The starting design is a helical minibinder of 93 residues that lays its first helix against a DUF86 domain-containing protein from Desulfovibrionaceae.

Target sequence: MNKTDLGIFKLLDDMRISSERILATLEGQTRESFLDSEASWAAQDIIARRLSIIGEAAASLSRKYPDFCEKHPEIPFRVIIGMRNILVHDYGAIDWMLVWNTIQQDIPPLFAHVCSLMQLLDAD

Starting design: SEDLAYEVAFYMKSALRMVRQIAEEYPENKEELEEIEKELAELAKVLEKSKNLKEIKEYFKKYLKKIRKAEGDPEKQIKLLKELIKKLRKLEQ

In silico complex, binder last:
Amino acid sequence: MNKTDLGIFKLLDDMRISSERILATLEGQTRESFLDSEASWAAQDIIARRLSIIGEAAASLSRKYPDFCEKHPEIPFRVIIGMRNILVHDYGAIDWMLVWNTIQQDIPPLFAHVCSLMQLLDAD
Amino acid sequence: SEDLAYEVAFYMKSALRMVRQIAEEYPENKEELEEIEKELAELAKVLEKSKNLKEIKEYFKKYLKKIRKAEGDPEKQIKLLKELIKKLRKLEQ
């Protein structure tokens, strides 16, 4: 694996690990239990941190490897960066229902796409 | 700013997803919601480069929350989506 592919691979791996942690943290959770901050503040904190890590990796990929990002529209890099920005800029007013819905719709396919791309970069 | 443009991209994707979910849940409203989806997708091409990114972000935050609270009432959700589109179009005139 050349130096460019290794750089991309490591950033994708950051996204993979955090996606996996999100899915594990929410396993067995319901919308209602996650939104109950009294019961689920720790899960909410883990989720916010992991989404921010995913967004930072997406921002780094977009900055350092724009051609790679353009070739792989299956990963919505701009949207992922936007999610991280909202978590950082508006943390005190986070819409946790919006976060829950985003995770349910976006994290499973993101995890699958990232794993697939890492396998392609590791091949040959 | 670039940060606001990324935030608008996130909110636009969230809005499009919400429209598609309502259309799937309420087939009798599907045709109208497909037109709304088309209108939002056309706006997506220009909104990230708008001079009014802060206002656009605030309209998305306000209306997406209202539309979620109207869950179960597709006619009200459609009305709110149309109001959002109207507000966004006025900002870009």

On that helix, binder Phe10 and Tyr11 cover a hydrophobic patch around target Ile86 and Leu98, flanked by binder Tyr6 and Arg17. The second and third helices and a loop add salt bridges. Every structure and binding outcome here comes from prediction, not measurement. Each variant is built on, and compared with, the best design so far, called the reference. Replacements are always in the binder.

## Variant 1: Gln21→Asn

Gln21, on the first helix, only grazes target Gln105. Shortening it is predicted to be tolerated. Asn21 makes equally marginal contact, and the starting design remains the reference.

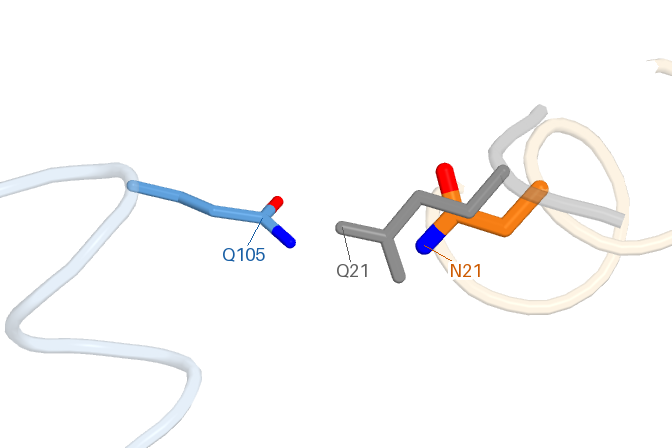
Gln21→Asn beside target Gln105, with the old side chain gray, the new one orange and target residues blue. Dashes in these pictures mark polar contacts in a single prediction; the discussion ignores those that don't recur across predictions.

## Variant 2: Tyr6→Asp/Arg68→Gln

Tyr6 rests against target Arg78 and Ile81, while Arg68, on the third helix, pairs with target Asp95 and touches Met97. The predicted effect is neutral, and neither replacement is kept. Asp6 gains a salt bridge to target Arg78 as Gln68 trades its own for a hydrogen bond, so the changes may cancel.

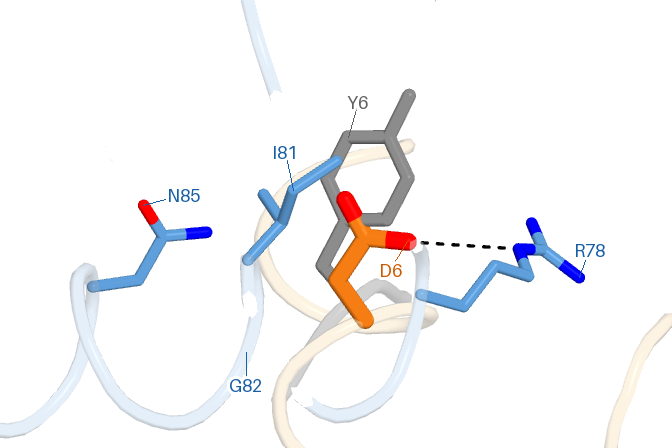
Tyr6→Asp with target Arg78 and Ile81.

## Variant 3: Phe10→Asn/Lys57→Gln/Arg68→Thr

Phe10 covers the hydrophobic patch, and Lys57 and Arg68 reach from the third helix to target Asp90 and Asp95. The combination is predicted to be severely damaging and is discarded. No reliable bound arrangement emerges, plausibly because a hydrophobic anchor and charge pairing disappear together.

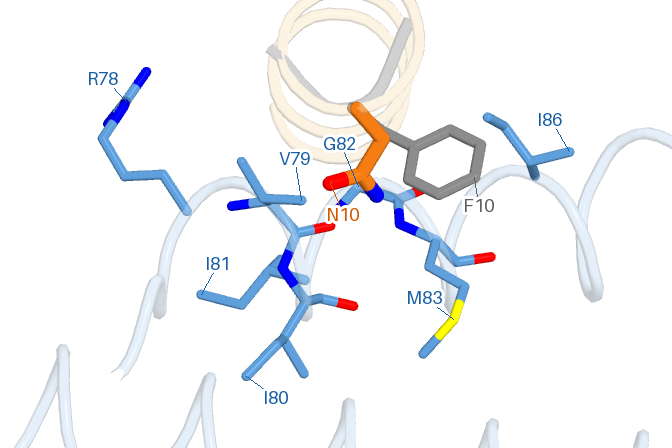
Phe10→Asn, overlaid on the reference's pose, with target Val79, Gly82, Met83 and Ile86.

## Variant 4: Glu7→Met/Phe10→Trp/Arg17→Pro

On either side of Phe10 and its patch, Glu7 hydrogen-bonds to target His89 and Arg17 pairs with target Asp106. By the model, this variant is far less likely to bind, so the reference stands. Trp10 still covers the patch, but Met7 loses the hydrogen bond and Pro17 the salt bridge. Proline, lacking a backbone NH, may also distort the helix.

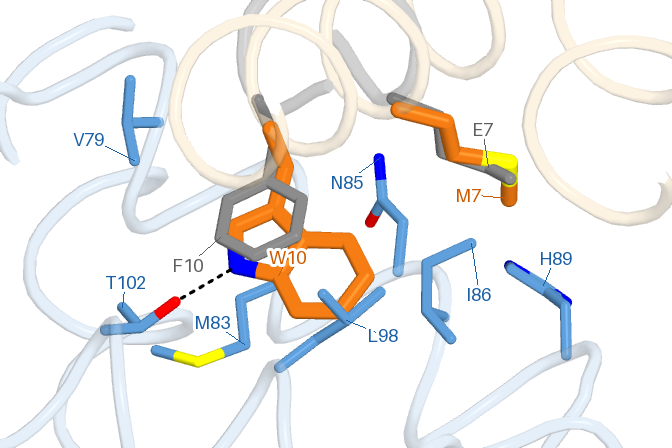
Phe10→Trp and Glu7→Met with target Ile86, His89, Leu98 and Thr102.

## Variant 5: Phe10→Val/Arg17→His

Phe10 extends across the patch to target Thr102, and Arg17 meets target Gln105 and Asp106. This pair is predicted to improve binding and becomes the reference. Val10 no longer reaches target Thr102, and His17 touches target Gln105 without the salt bridge. These losses do not explain the gain.

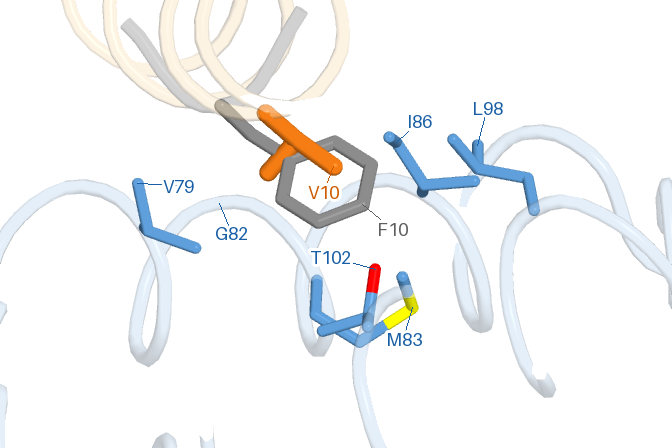
Phe10→Val with target Val79, Met83, Ile86 and Leu98.

## Variant 6: Tyr6→Trp/Tyr11→Val

Tyr6 lies against target Arg78 and Ile81, and Tyr11 against target Ile86 and Leu98. The predicted effect is strongly negative, and both replacements are dropped. The binder cannot be placed with confidence. Valine may be too short to cover the patch, or tryptophan too bulky at position 6.

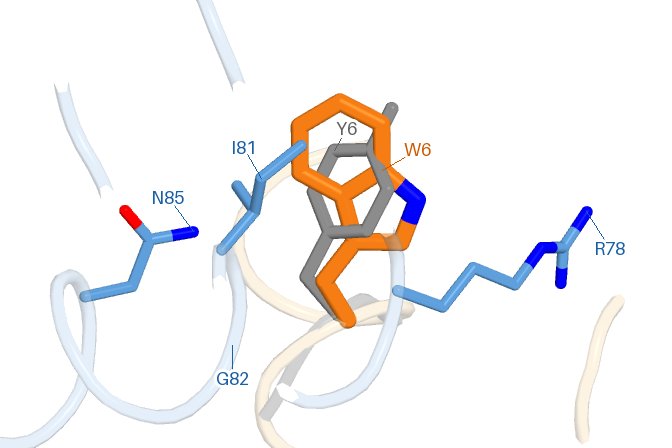
Tyr6→Trp near target Arg78, Ile81 and Asn85.

## Variant 7: Tyr6→Asn/Val10→Trp/Glu48→Asp

Tyr6 and the second helix's Glu48 both contact target Arg78, while Val10 sits on the patch. Together the replacements are predicted to be advantageous, giving a new reference.

Trp10 covers the patch and hydrogen-bonds to target Thr102. Asn6 hydrogen-bonds to target Arg78, and Asp48 keeps the salt bridge. Binder Ala9 and Ser14 join the interface as contacts with target His89 vanish, suggesting that the helix settles differently. Trp10 also appears in variant 4, so its companions are the likelier problem there.

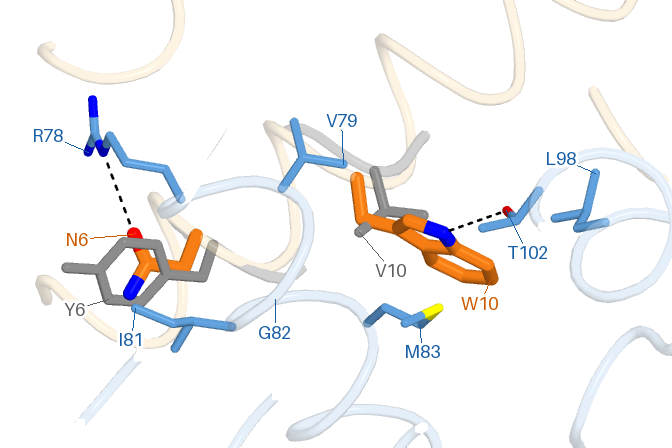
Val10→Trp and Tyr6→Asn with target Arg78, Met83, Leu98 and Thr102.

## Variant 8: His17→Arg/Glu71→Arg

His17 now touches target Asn101 and Gln105 and hydrogen-bonds to Asp106. Binder Glu71, in a loop, pairs with target Arg31. The arginines are predicted to impair binding and are not kept. Both form salt bridges, Arg17 to target Asp106 and Arg71 to target Glu32, but Arg71 also approaches target Arg31. Repulsion there, or losing histidine's fit, may outweigh them.

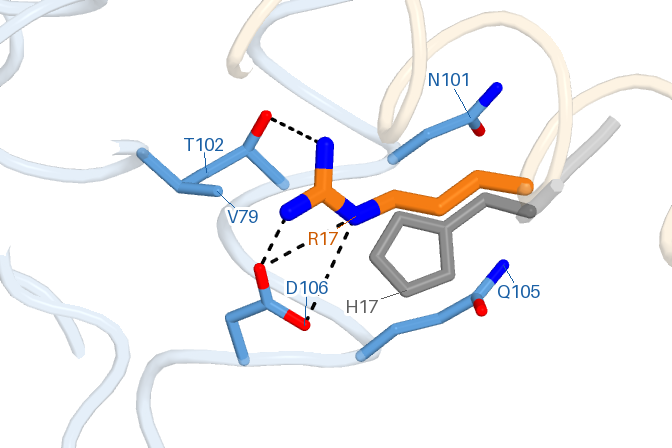
His17→Arg with target Asn101, Thr102, Gln105 and Asp106.

## Variant 9: Asn6→Tyr/Trp10→Leu

Asn6 hydrogen-bonds to target Arg78, and Trp10 spans the patch. Here the predicted effect is negative, leaving the reference unchanged. Tyr6 loses the hydrogen bond, Leu10 misses target Val79, Leu98 and Thr102, and binder Ala9 and Ser14 disengage. The seating gained in variant 7 seems to be undone.

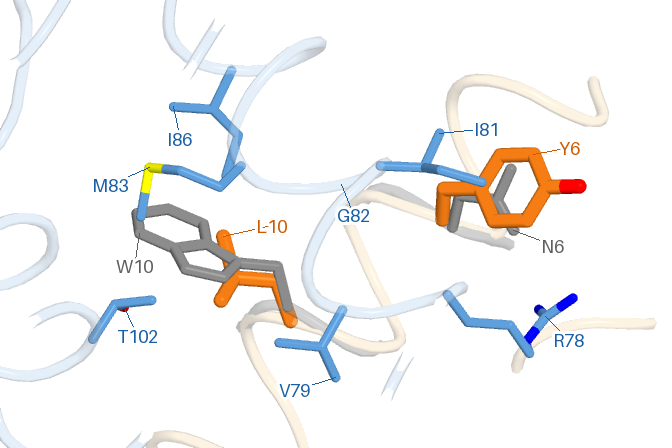
Trp10→Leu and Asn6→Tyr with target Arg78, Val79, Ile86 and Thr102.

## Variant 10: Ala5→Gly/Tyr11→Leu/Ser14→Glu

Ala5 brushes target Arg78, while Tyr11 and Ser14 both touch target Leu98. This set is predicted to impair binding greatly and is set aside. Leu11 loses target Leu98, and Glu14, despite a hydrogen bond to target Thr102, brings negative charge near target Asp106. Gly5 bonds to target Arg78 through its backbone but may loosen the helix. Any of these could contribute.

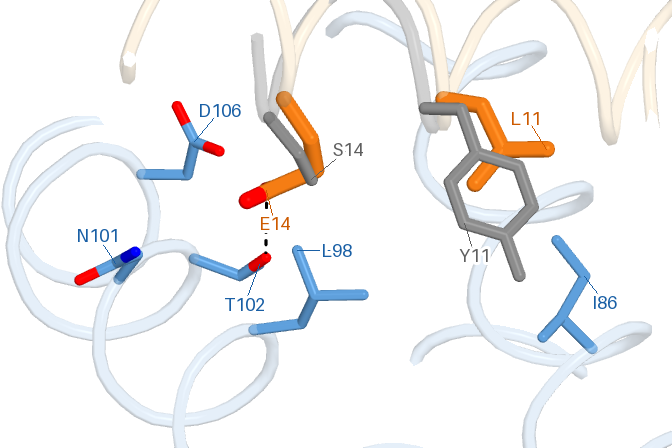
Ser14→Glu and Tyr11→Leu with target Ile86, Leu98, Thr102 and Asp106.

## Variant 11: Tyr11→Met/Lys57→Gln/Glu71→Leu

Tyr11 lies on the patch, Lys57 pairs with target Asp90 in the starting design, and Glu71 pairs with target Arg31. The model makes this variant much less likely to bind, and it is discarded. It yields no dependable complex to inspect. Every variant replacing Tyr11 fares very poorly, which suggests that the ring matters, although none changes it alone.

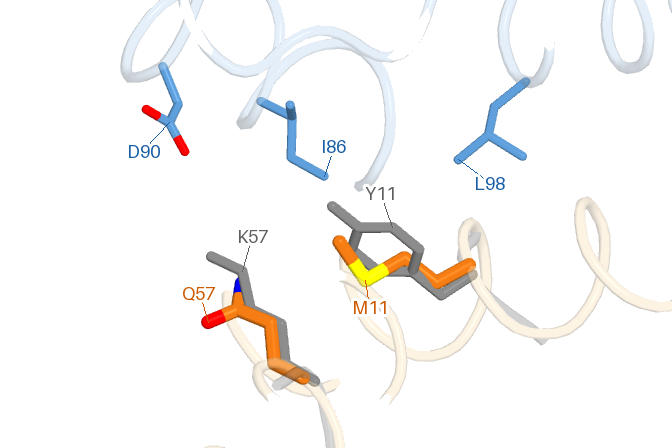
Tyr11→Met and Lys57→Gln with target Ile86, Asp90 and Leu98.

## Variant 12: Glu7→Asp/His17→Asn

Glu7 leans on target Asn85 and Ile86, and His17 on target Asn101, Gln105 and Asp106. Shortening both is predicted to be damaging, so the reference holds. Asp7 hydrogen-bonds to target Asn85, and Asn17 to target Gln105 and Asp106, but both pack less extensively. Hydrogen bonds apparently do not make up for that.

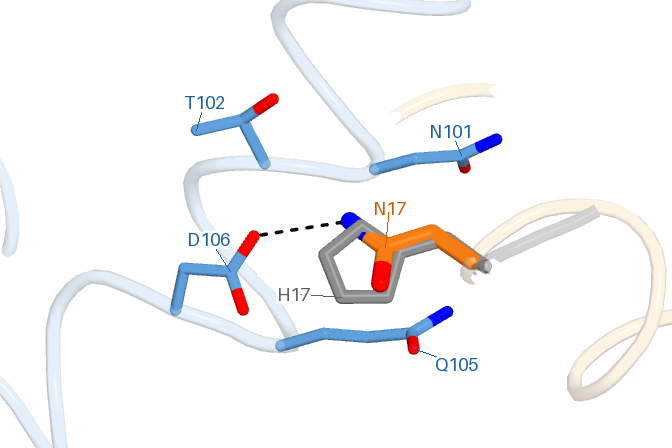
His17→Asn with target Asn101, Gln105 and Asp106.

## Variant 13: Gln21→Asn

In the current reference, Gln21 lightly touches target Arg31 and Asn101. The predicted effect of shortening it is positive, and Asn21 is carried forward. It hydrogen-bonds to target Asn101 and Gln105. The same replacement is neutral in variant 1, so the intervening changes probably position the shorter amide to meet these partners.

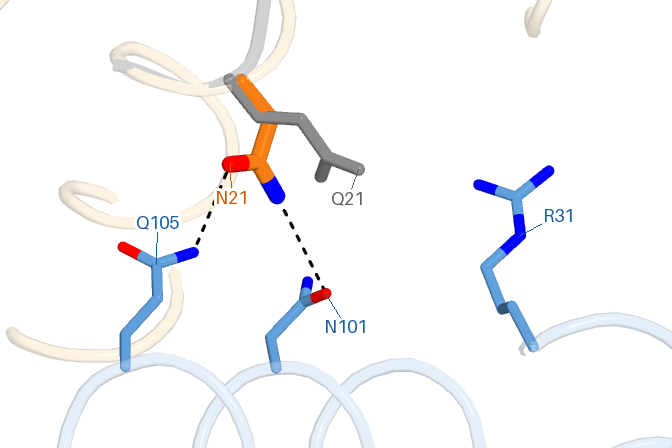
Gln21→Asn with target Arg31, Asn101 and Gln105.

## Variant 14: His17→Leu

His17 hydrogen-bonds to target Gln105 and Asp106 in this reference. With leucine the design is less likely to bind, by the model, and histidine stays. Leu17 retains some packing but cannot make those bonds, and binder Asn21 loses its bond to target Gln105. This polar site appears to need more than bulk.

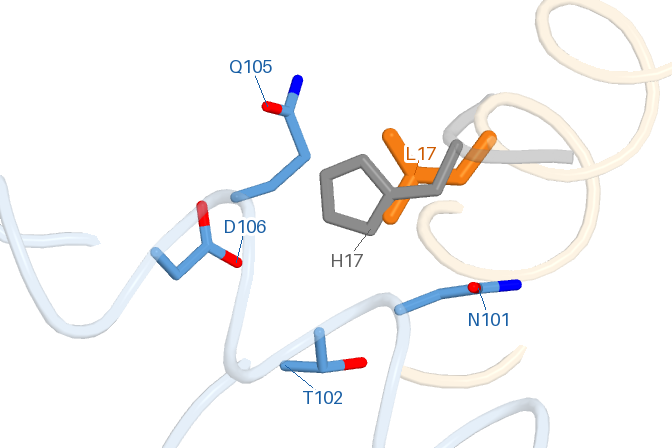
His17→Leu beside target Asn101, Gln105 and Asp106.

## Variant 15: Lys13→Arg/Arg68→Lys

Lys13, on the first helix, pairs with target Asp106, and Arg68 with target Asp95. The exchange is predicted to be tolerated but is not adopted. Both salt bridges survive, and Arg13 also reaches target Pro76. Either positive side chain seems to serve.

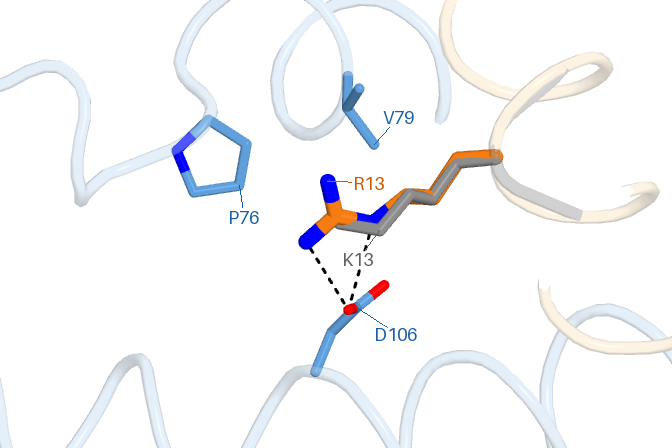
Lys13→Arg with target Pro76, Val79 and Asp106.

## Variant 16: Asn29→Lys/Phe60→Leu/Arg68→Lys

Asn29 and Phe60, on the second and third helices, have no lasting target contact, whereas Arg68 meets target Asp95 and Met97. Predicted binding is essentially unchanged, and the reference stays. Lys29 and Leu60 remain off the interface and Lys68 keeps the salt bridge, which probably explains the neutral result.

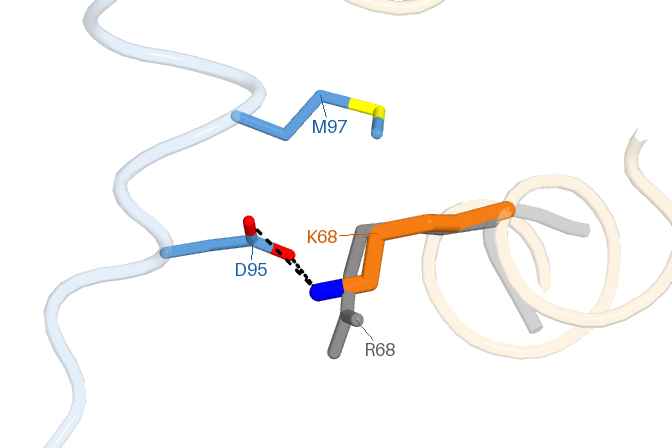
Arg68→Lys with target Asp95 and Met97.

## Variant 17: His17→Ser

His17 nestles among target Asn101, Gln105 and Asp106. Serine is predicted to impair binding and is not kept. Ser17 retains only a hydrogen bond to target Gln105, suggesting that polarity without reach is insufficient.

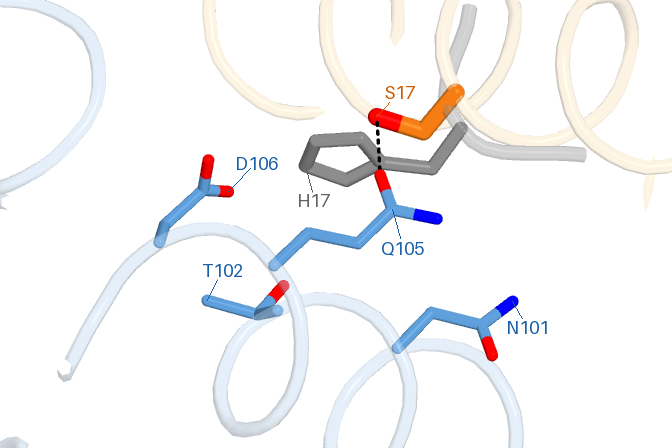
His17→Ser with target Asn101, Gln105 and Asp106.

## What the target wants

The best design is variant 13, predicted to be far more likely to bind than the start. It carries Tyr6→Asn/Phe10→Trp/Arg17→His/Gln21→Asn/Glu48→Asp.

Final design: SEDLANEVAWYMKSALHMVRNIAEEYPENKEELEEIEKELAELAKVLDKSKNLKEIKEYFKKYLKKIRKAEGDPEKQIKLLKELIKKLRKLEQ

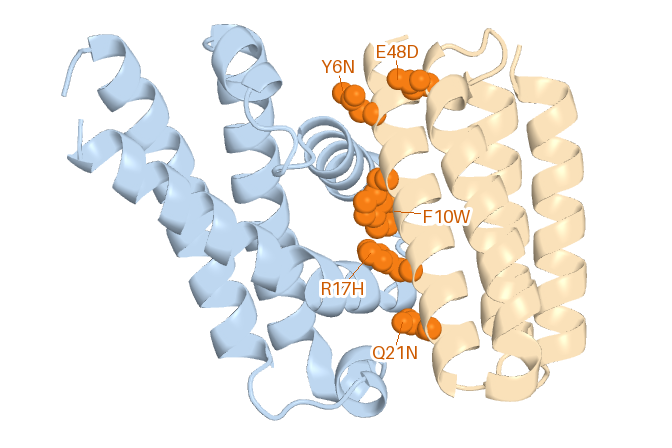
The final complex, with the target pale blue, the binder pale orange and side chains that differ from the start as orange spheres.

The predictions favor an aromatic center on the binder's first helix. Trp10 covers target Val79, Gly82, Met83, Ile86 and Leu98 and hydrogen-bonds to Thr102, with binder Tyr11 alongside. Short polar Asn6 and acidic Asp48 suit target Arg78. All these preferences are inferred from combined replacements.

Single replacements give firmer evidence at the polar site formed by target Asn101, Gln105 and Asp106. There the predictions favor binder His17, which both packs and hydrogen-bonds, and Asn21, given the other changes. Around the edge, lysine or arginine serves at binder positions 13 and 68, and Glu71 complements target Arg31.

The predictions argue against giving up the aromatic rings at positions 10 and 11, or shrinking position 17 or making it nonpolar. More tentatively, they disfavor proline or glycine in the first helix, and like charges beside target Arg31 or Asp106.